Reshaping a nanobody against a RiboL-PSP-HEPN domain protein

The target is a RiboL-PSP-HEPN domain-containing protein from Alphaproteobacteria, and the sequence used may be just one domain of it. The site combines a loop rich in basic and polar side chains with nearby helical surface.

Target sequence: MIRTLLEKAIQDTVMSFQRLNEQLYERQSGKTARRNAFQNLDVGSDLWKAEIGHAYVDLIGQAKLDQLKIYFQQRHLLAHQQGIVDQDYIDRSGDKTYAAGQRLLIRDSVVREFADVIEELSHELTKKIGP

Starting nanobody, 121 residues: QVQLVESGGGLVQAGDSLRLSCAASGLTFRNADLGWFRQAPGREREFVASIDWNGEPRYGTDSVKGRFAISRDNAKNTMYLQMNSLKPEDTAVYYCAANGNVDNEEEVDYWGQGTQVTVSS

Numbering runs sequentially along each chain, not by an antibody scheme. Every structure here is a computed model, and every effect on binding is estimated from its interface rather than measured.

The target's loop includes Lys31, Thr32, Arg34, Arg35, Asn36, Gln39 and Asn40, while helices supply Asp42, Val43, His76, His80 and Arg92. The nanobody reaches them with its three binding loops, CDR1 to CDR3. Swapped residues always belong to the binder, and the residues they touch belong to the target. The starting design is the first running best.

Trial 1 makes the swap Asp52→Glu in CDR2, where the aspartate forms a salt bridge with Arg35. The predicted effect is strongly negative, and the swap is dropped. No reliable complex emerges. Since the charge is unchanged, the extra methylene probably puts the carboxylate in an awkward place.

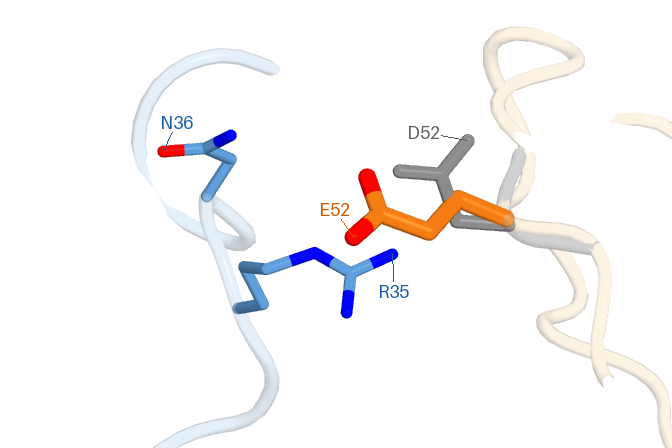
Asp52→Glu overlaid on the earlier pose near Arg35 and Asn36, with the old side chain gray, the new one orange and target residues blue. The close-ups each come from a single predicted structure, whose polar contacts are dashed; the text counts only contacts that most of the models share.

Trial 2 pairs Arg30→Ile in CDR1 with Asn54→Ile in CDR2. Arg30 makes a salt bridge with Asp42 but lies near the like-charged Arg92, and Asn54 only grazes Gln39, His76 and His80. This variant is predicted to bind more tightly and becomes the running best. Ile30 rests against Arg92, and Ile54 against Asn36, His76 and His80. Relief of repulsion and added nonpolar contact could each contribute.

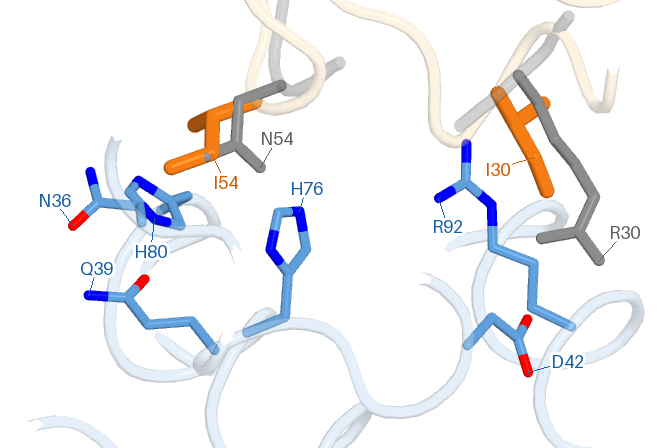
Arg30→Ile and Asn54→Ile among Asn36, Gln39, Asp42, His76, His80 and Arg92.

Trial 3 tests Asp33→Phe in CDR1, replacing a residue that lies against Arg34 and forms a salt bridge with it. The swap is computed to be favorable and joins the running best. The ring contacts both Arg34 and Arg35. The binder's Asn31 loses a backbone hydrogen bond to Arg34, but its Ser50 and Glu56 gain hydrogen bonds to Arg35, and its Asp52 gains one to Asn36. Arginine offers a flat face and an aliphatic stem as well as a charge, so covering it may outweigh an exposed ion pair.

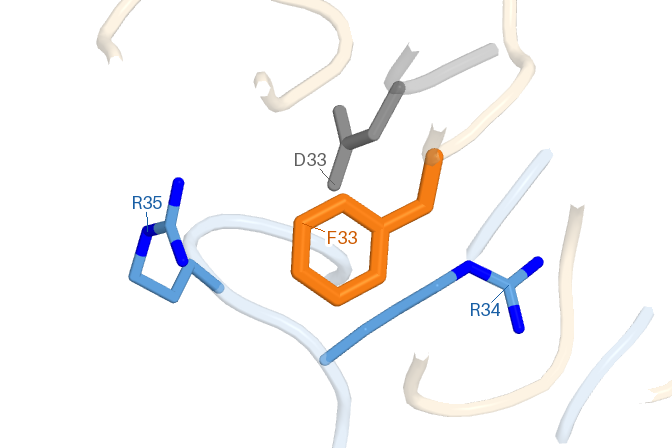
Asp33→Phe beside Arg34 and Arg35.

Trial 4 introduces Gly100→Ser in CDR3, at a position that just brushes Arg34. Binding is predicted to be much weaker, so glycine stays. Serine makes the same marginal contact, which leaves the loss unexplained. The loop may need a backbone shape that glycine adopts most easily.

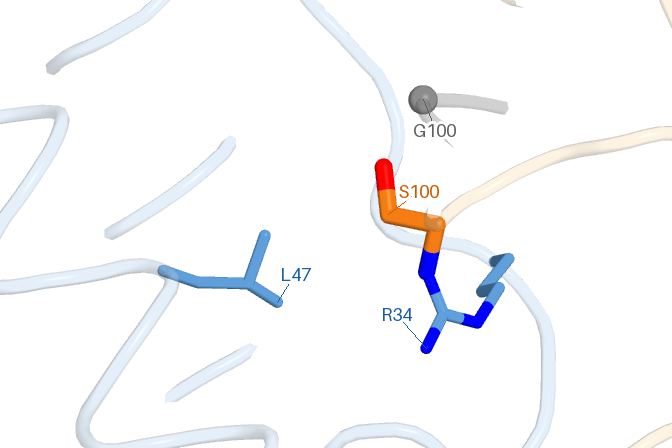
Gly100→Ser with the target's Arg34 and Leu47.

Trial 5 combines Asn31→Lys and Phe33→Asn in CDR1. Asn31 hydrogen-bonds to Asn40 and sits against Val43, while Phe33 covers Arg34 and Arg35. The pair is computed to be very unfavorable and is discarded. The model finds no convincing pose, perhaps because a positive charge enters a basic site just as the ring is removed.

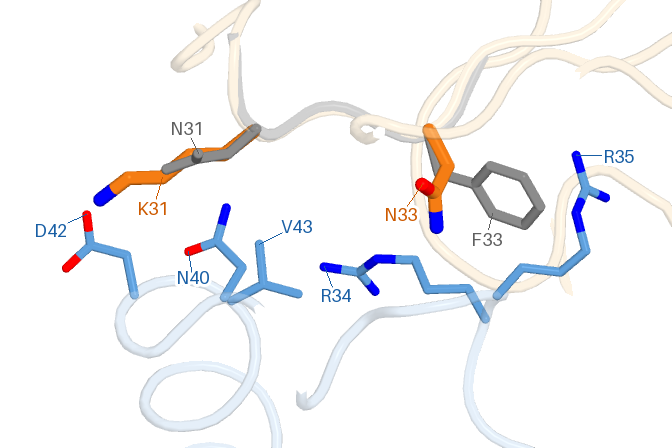
Asn31→Lys and Phe33→Asn overlaid on the earlier pose near Arg34, Arg35, Asn40 and Val43.

In trial 6, Phe33→Val accompanies Ser50→Phe. The old ring lies on the two arginines, and the serine, in CDR2, hydrogen-bonds to Arg35. The predicted effect is sharply negative, and neither swap is kept. The binder's placement becomes uncertain. Phe50 cannot make the serine's bond and may crowd Arg35, though valine could share the blame.

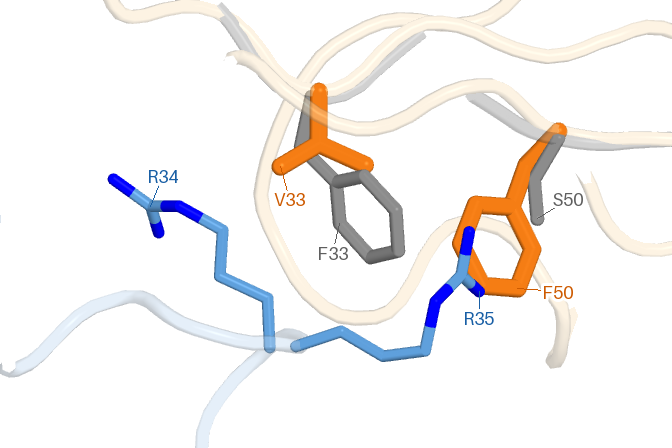
Phe33→Val and Ser50→Phe overlaid on the earlier pose beside Arg34 and Arg35.

Trial 7 makes two CDR2 swaps, Glu56→Asp and Arg58→Thr. Glu56 has a backbone hydrogen bond with Arg35 and another hydrogen bond with Asn36, and Arg58 leans on Arg35 despite their like charges. The variant is predicted to bind far more weakly and is set aside. Asp56 hardly reaches either partner, Thr58 makes no lasting contact, and the binder's Asn101 loses hold of Thr32 and Arg34. Shortening both side chains seems to cost more than removing the repulsion gains.

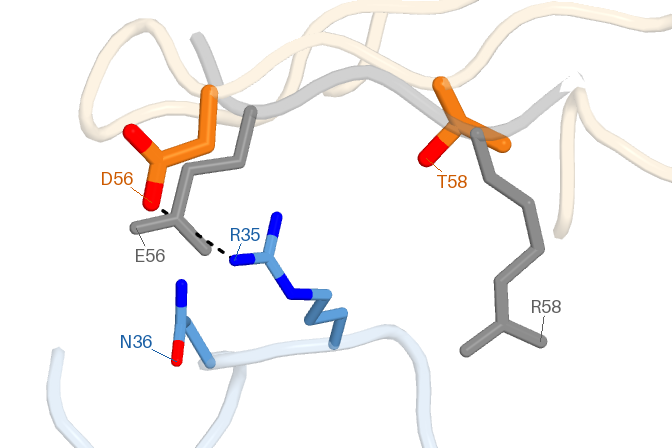
Glu56→Asp and Arg58→Thr near Arg35 and Asn36.

Trial 8 tries Ile30→Thr, where isoleucine now makes only glancing contact with Arg92. Predicted binding is essentially unchanged, and the running best keeps isoleucine. Thr30 forms a backbone hydrogen bond with Arg92, and the binder's Asn31 also bonds to that arginine. Extra hydrogen bonds need not help, possibly because they merely replace bonds to water.

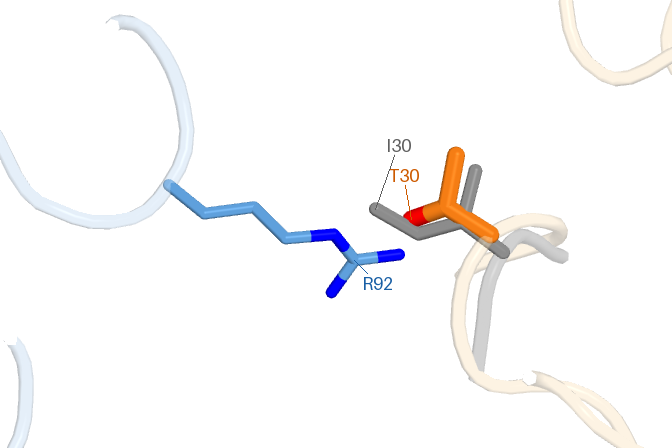
Ile30→Thr next to Arg92.

Trial 9 couples Trp53→Gly in CDR2 with Asp103→Asn in CDR3. The tryptophan hydrogen-bonds to the backbone of Asn36 and lies across Asn36, Gln39 and Asn40, while the aspartate forms a salt bridge with Arg35. Together they are computed to be highly unfavorable and are dropped. No dependable pose remains, plausibly because a broad contact and an ion pair vanish at once.

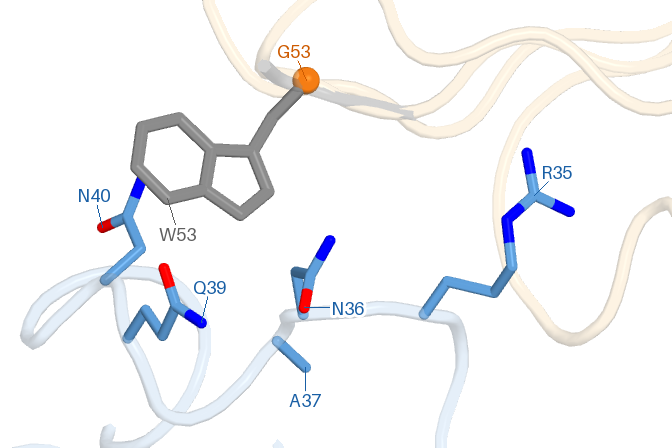
Trp53→Gly overlaid on the earlier pose near Arg35, Asn36, Gln39 and Asn40.

Trial 10 applies Phe33→Asp and Trp53→Phe, changing the ring on Arg34 and Arg35 and the ring on Asn36, Gln39 and Asn40. Much weaker binding is predicted, so the running best stands. The complex cannot be modelled with confidence. This variant differs from the trial 2 design only at position 53, which points to the loss of tryptophan. Phenylalanine is smaller and lacks the indole NH that can donate a hydrogen bond.

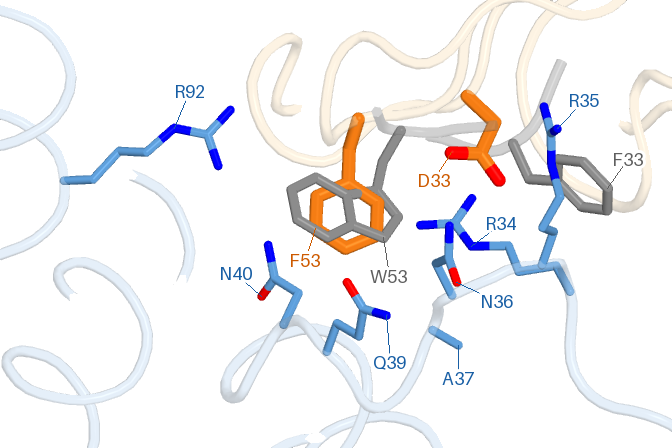
Phe33→Asp and Trp53→Phe with Arg34, Arg35, Asn36, Gln39 and Asn40.

Trial 11 places Gly100→Phe at the CDR3 position that skims Arg34. The predicted effect is heavily negative, and the swap is rejected. The ring adds no real contact. The binder's Asn31 gains a hydrogen bond to Arg92, but its Asn101 leaves Arg34 and its Asp103 loses the salt bridge with Arg35. As with serine, a side chain here may distort the loop.

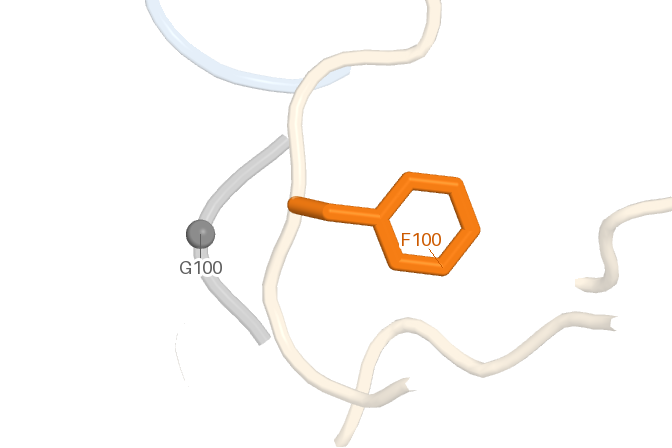
Gly100→Phe, with the old binder laid onto the new pose.

Trial 12 joins Trp53→Tyr to Glu107→Asp. Trp53 spans Asn36, Gln39 and Asn40, and Glu107, in CDR3, rests against Lys31. Though chemically conservative, the pair is computed to be strongly unfavorable and is not kept. Tyr53 still touches Asn36 and Asn40 but loses Gln39 and the backbone hydrogen bond, and Asp107 has no stable partner. Both replacements may simply lack the reach.

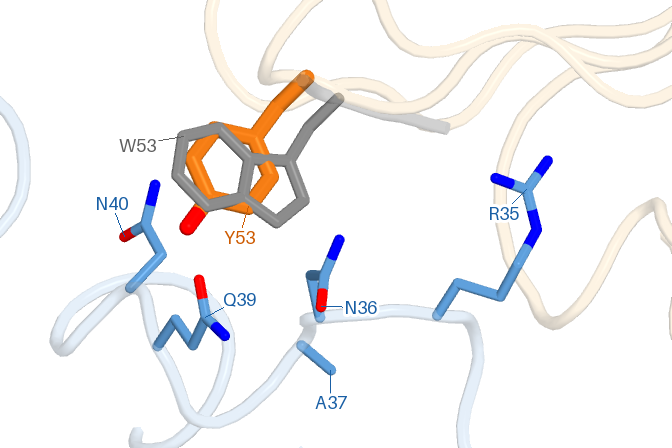
Trp53→Tyr near Arg35, Asn36, Gln39 and Asn40.

Trial 13 brings in Trp53→Arg and Ile54→Thr, neighbors that both contact Asn36, with the isoleucine also meeting His80. This design is predicted to bind much more weakly and is abandoned. It has no trustworthy pose. The likely costs are lost nonpolar surface and a new positive charge near the target's arginines.

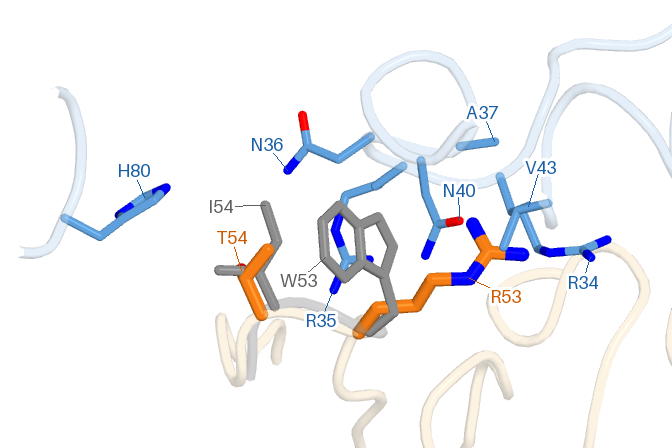
Trp53→Arg and Ile54→Thr overlaid on the earlier pose near Arg35, Asn36, Asn40 and His80.

Trial 14 combines Phe33→Gln with Glu56→Met. Phe33 lies on Arg34 and Arg35, and Glu56 hydrogen-bonds with Arg35 and Asn36. The predicted effect is positive, making this the new running best. Gln33 touches only Arg34, and Met56 keeps just the backbone bond with Arg35. Elsewhere in the binder, Asn31 regains its backbone bond to Arg34, Asp52 settles against Arg35 as Arg58 loses its packing there, and Asn101 trades a bond to Thr32's backbone for another to that residue. The gain may come from this resettling and cannot be assigned to either swap alone. Evidently position 33 need not be aromatic.

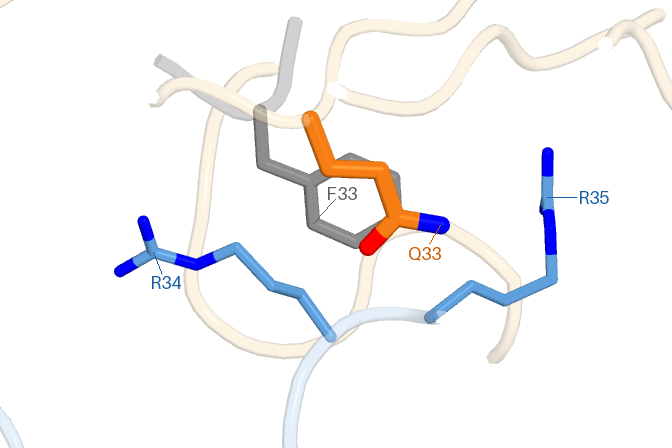
Phe33→Gln beside Arg34 and Arg35.

Trial 15 tests Gln33→Glu with Asp103→Phe. The glutamine rests on Arg34, and the aspartate pairs with Arg35. The combination is computed to be very unfavorable and is discarded. No credible complex forms in the model. An acid at position 33 still allowed a pose in the starting design, so the lost salt bridge is the likelier cause, though it is not tested alone.

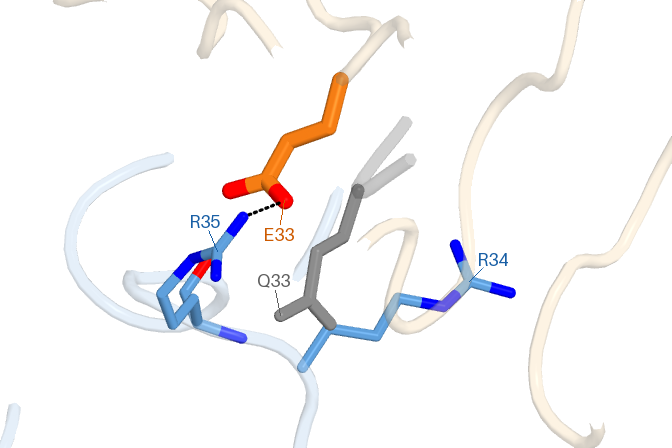
Gln33→Glu near Arg34 and Arg35.

Trial 16 makes Asn31→Ser and Asn101→Asp. Asn31 hydrogen-bonds with Arg34 and Asn40 and touches Val43, while Asn101, in CDR3, bonds to Thr32 and lies against Ala33 and Arg34. Predicted binding is far weaker, so both asparagines stay. The pose is again unresolved. Serine may be too short to span its partners, and aspartate lacks the amide's hydrogen bond donor.

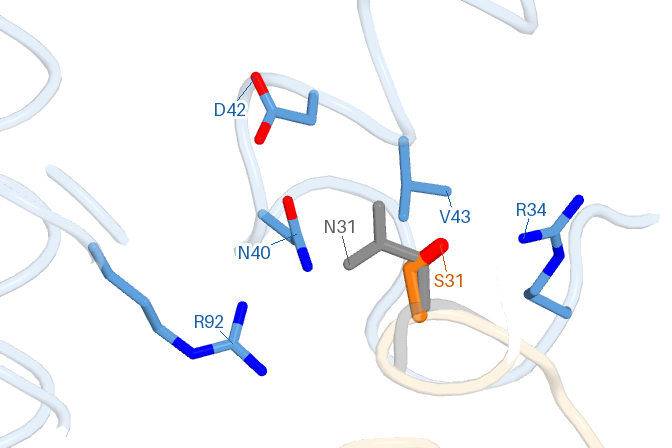
Asn31→Ser overlaid on the earlier pose near Arg34, Asn40 and Val43.

Trial 17 pairs Ser50→Glu with Asn99→Gln. Ser50 hydrogen-bonds to Arg35, and Asn99, in CDR3, sits at the fringe of Arg34. The predicted effect is strongly negative, and neither is carried forward. Glu50 does form a salt bridge with Arg35, and Gln99 remains marginal. However, the binder's Asn31 loses its backbone bond to Arg34, and its Trp53 no longer lies against Asn36 and His76. The longer side chains may push the interface out of register.

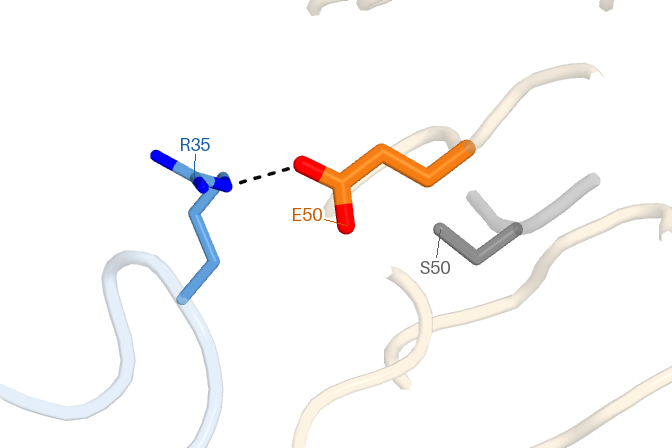
Ser50→Glu beside Arg35.

The overall best is the trial 14 design, which differs from the start by Arg30→Ile, Asp33→Gln, Asn54→Ile and Glu56→Met. It is predicted to bind much more tightly than the starting nanobody, with a confidently modelled interface.

Final sequence: QVQLVESGGGLVQAGDSLRLSCAASGLTFINAQLGWFRQAPGREREFVASIDWIGMPRYGTDSVKGRFAISRDNAKNTMYLQMNSLKPEDTAVYYCAANGNVDNEEEVDYWGQGTQVTVSS

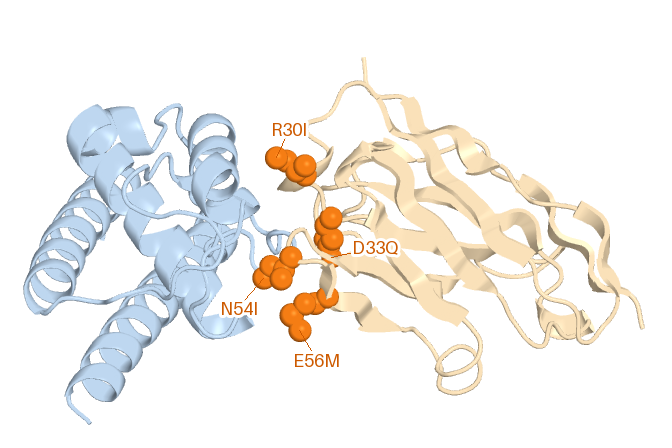
The whole final complex, with the target pale blue, the binder pale orange and the side chains that differ from the start as orange spheres.

For this target, the predictions favor a binder that fits closely around the loop bearing Arg34, Arg35 and Asn36. Arg35 is best met by a small hydroxyl at binder position 50 and short acids at 52 and 103. Tryptophan at 53 covers Asn36, Gln39 and Asn40, and a nonpolar side chain at 54 suits the patch by His76 and His80. Asparagines at 31 and 101 supply hydrogen bonds to the loop, and glutamate at 107 reaches Lys31 and Thr32, although these positions were only changed alongside others.

Uncharged residues do well at 30 (isoleucine or threonine) and at 33 (phenylalanine, or glutamine together with methionine at 56). The predictions argue against replacing Trp53, adding a side chain at Gly100, enlarging the residues at 50 or 52, or bringing new positive charge to the site. Even on this basic surface, they favor overall fit above an extra salt bridge.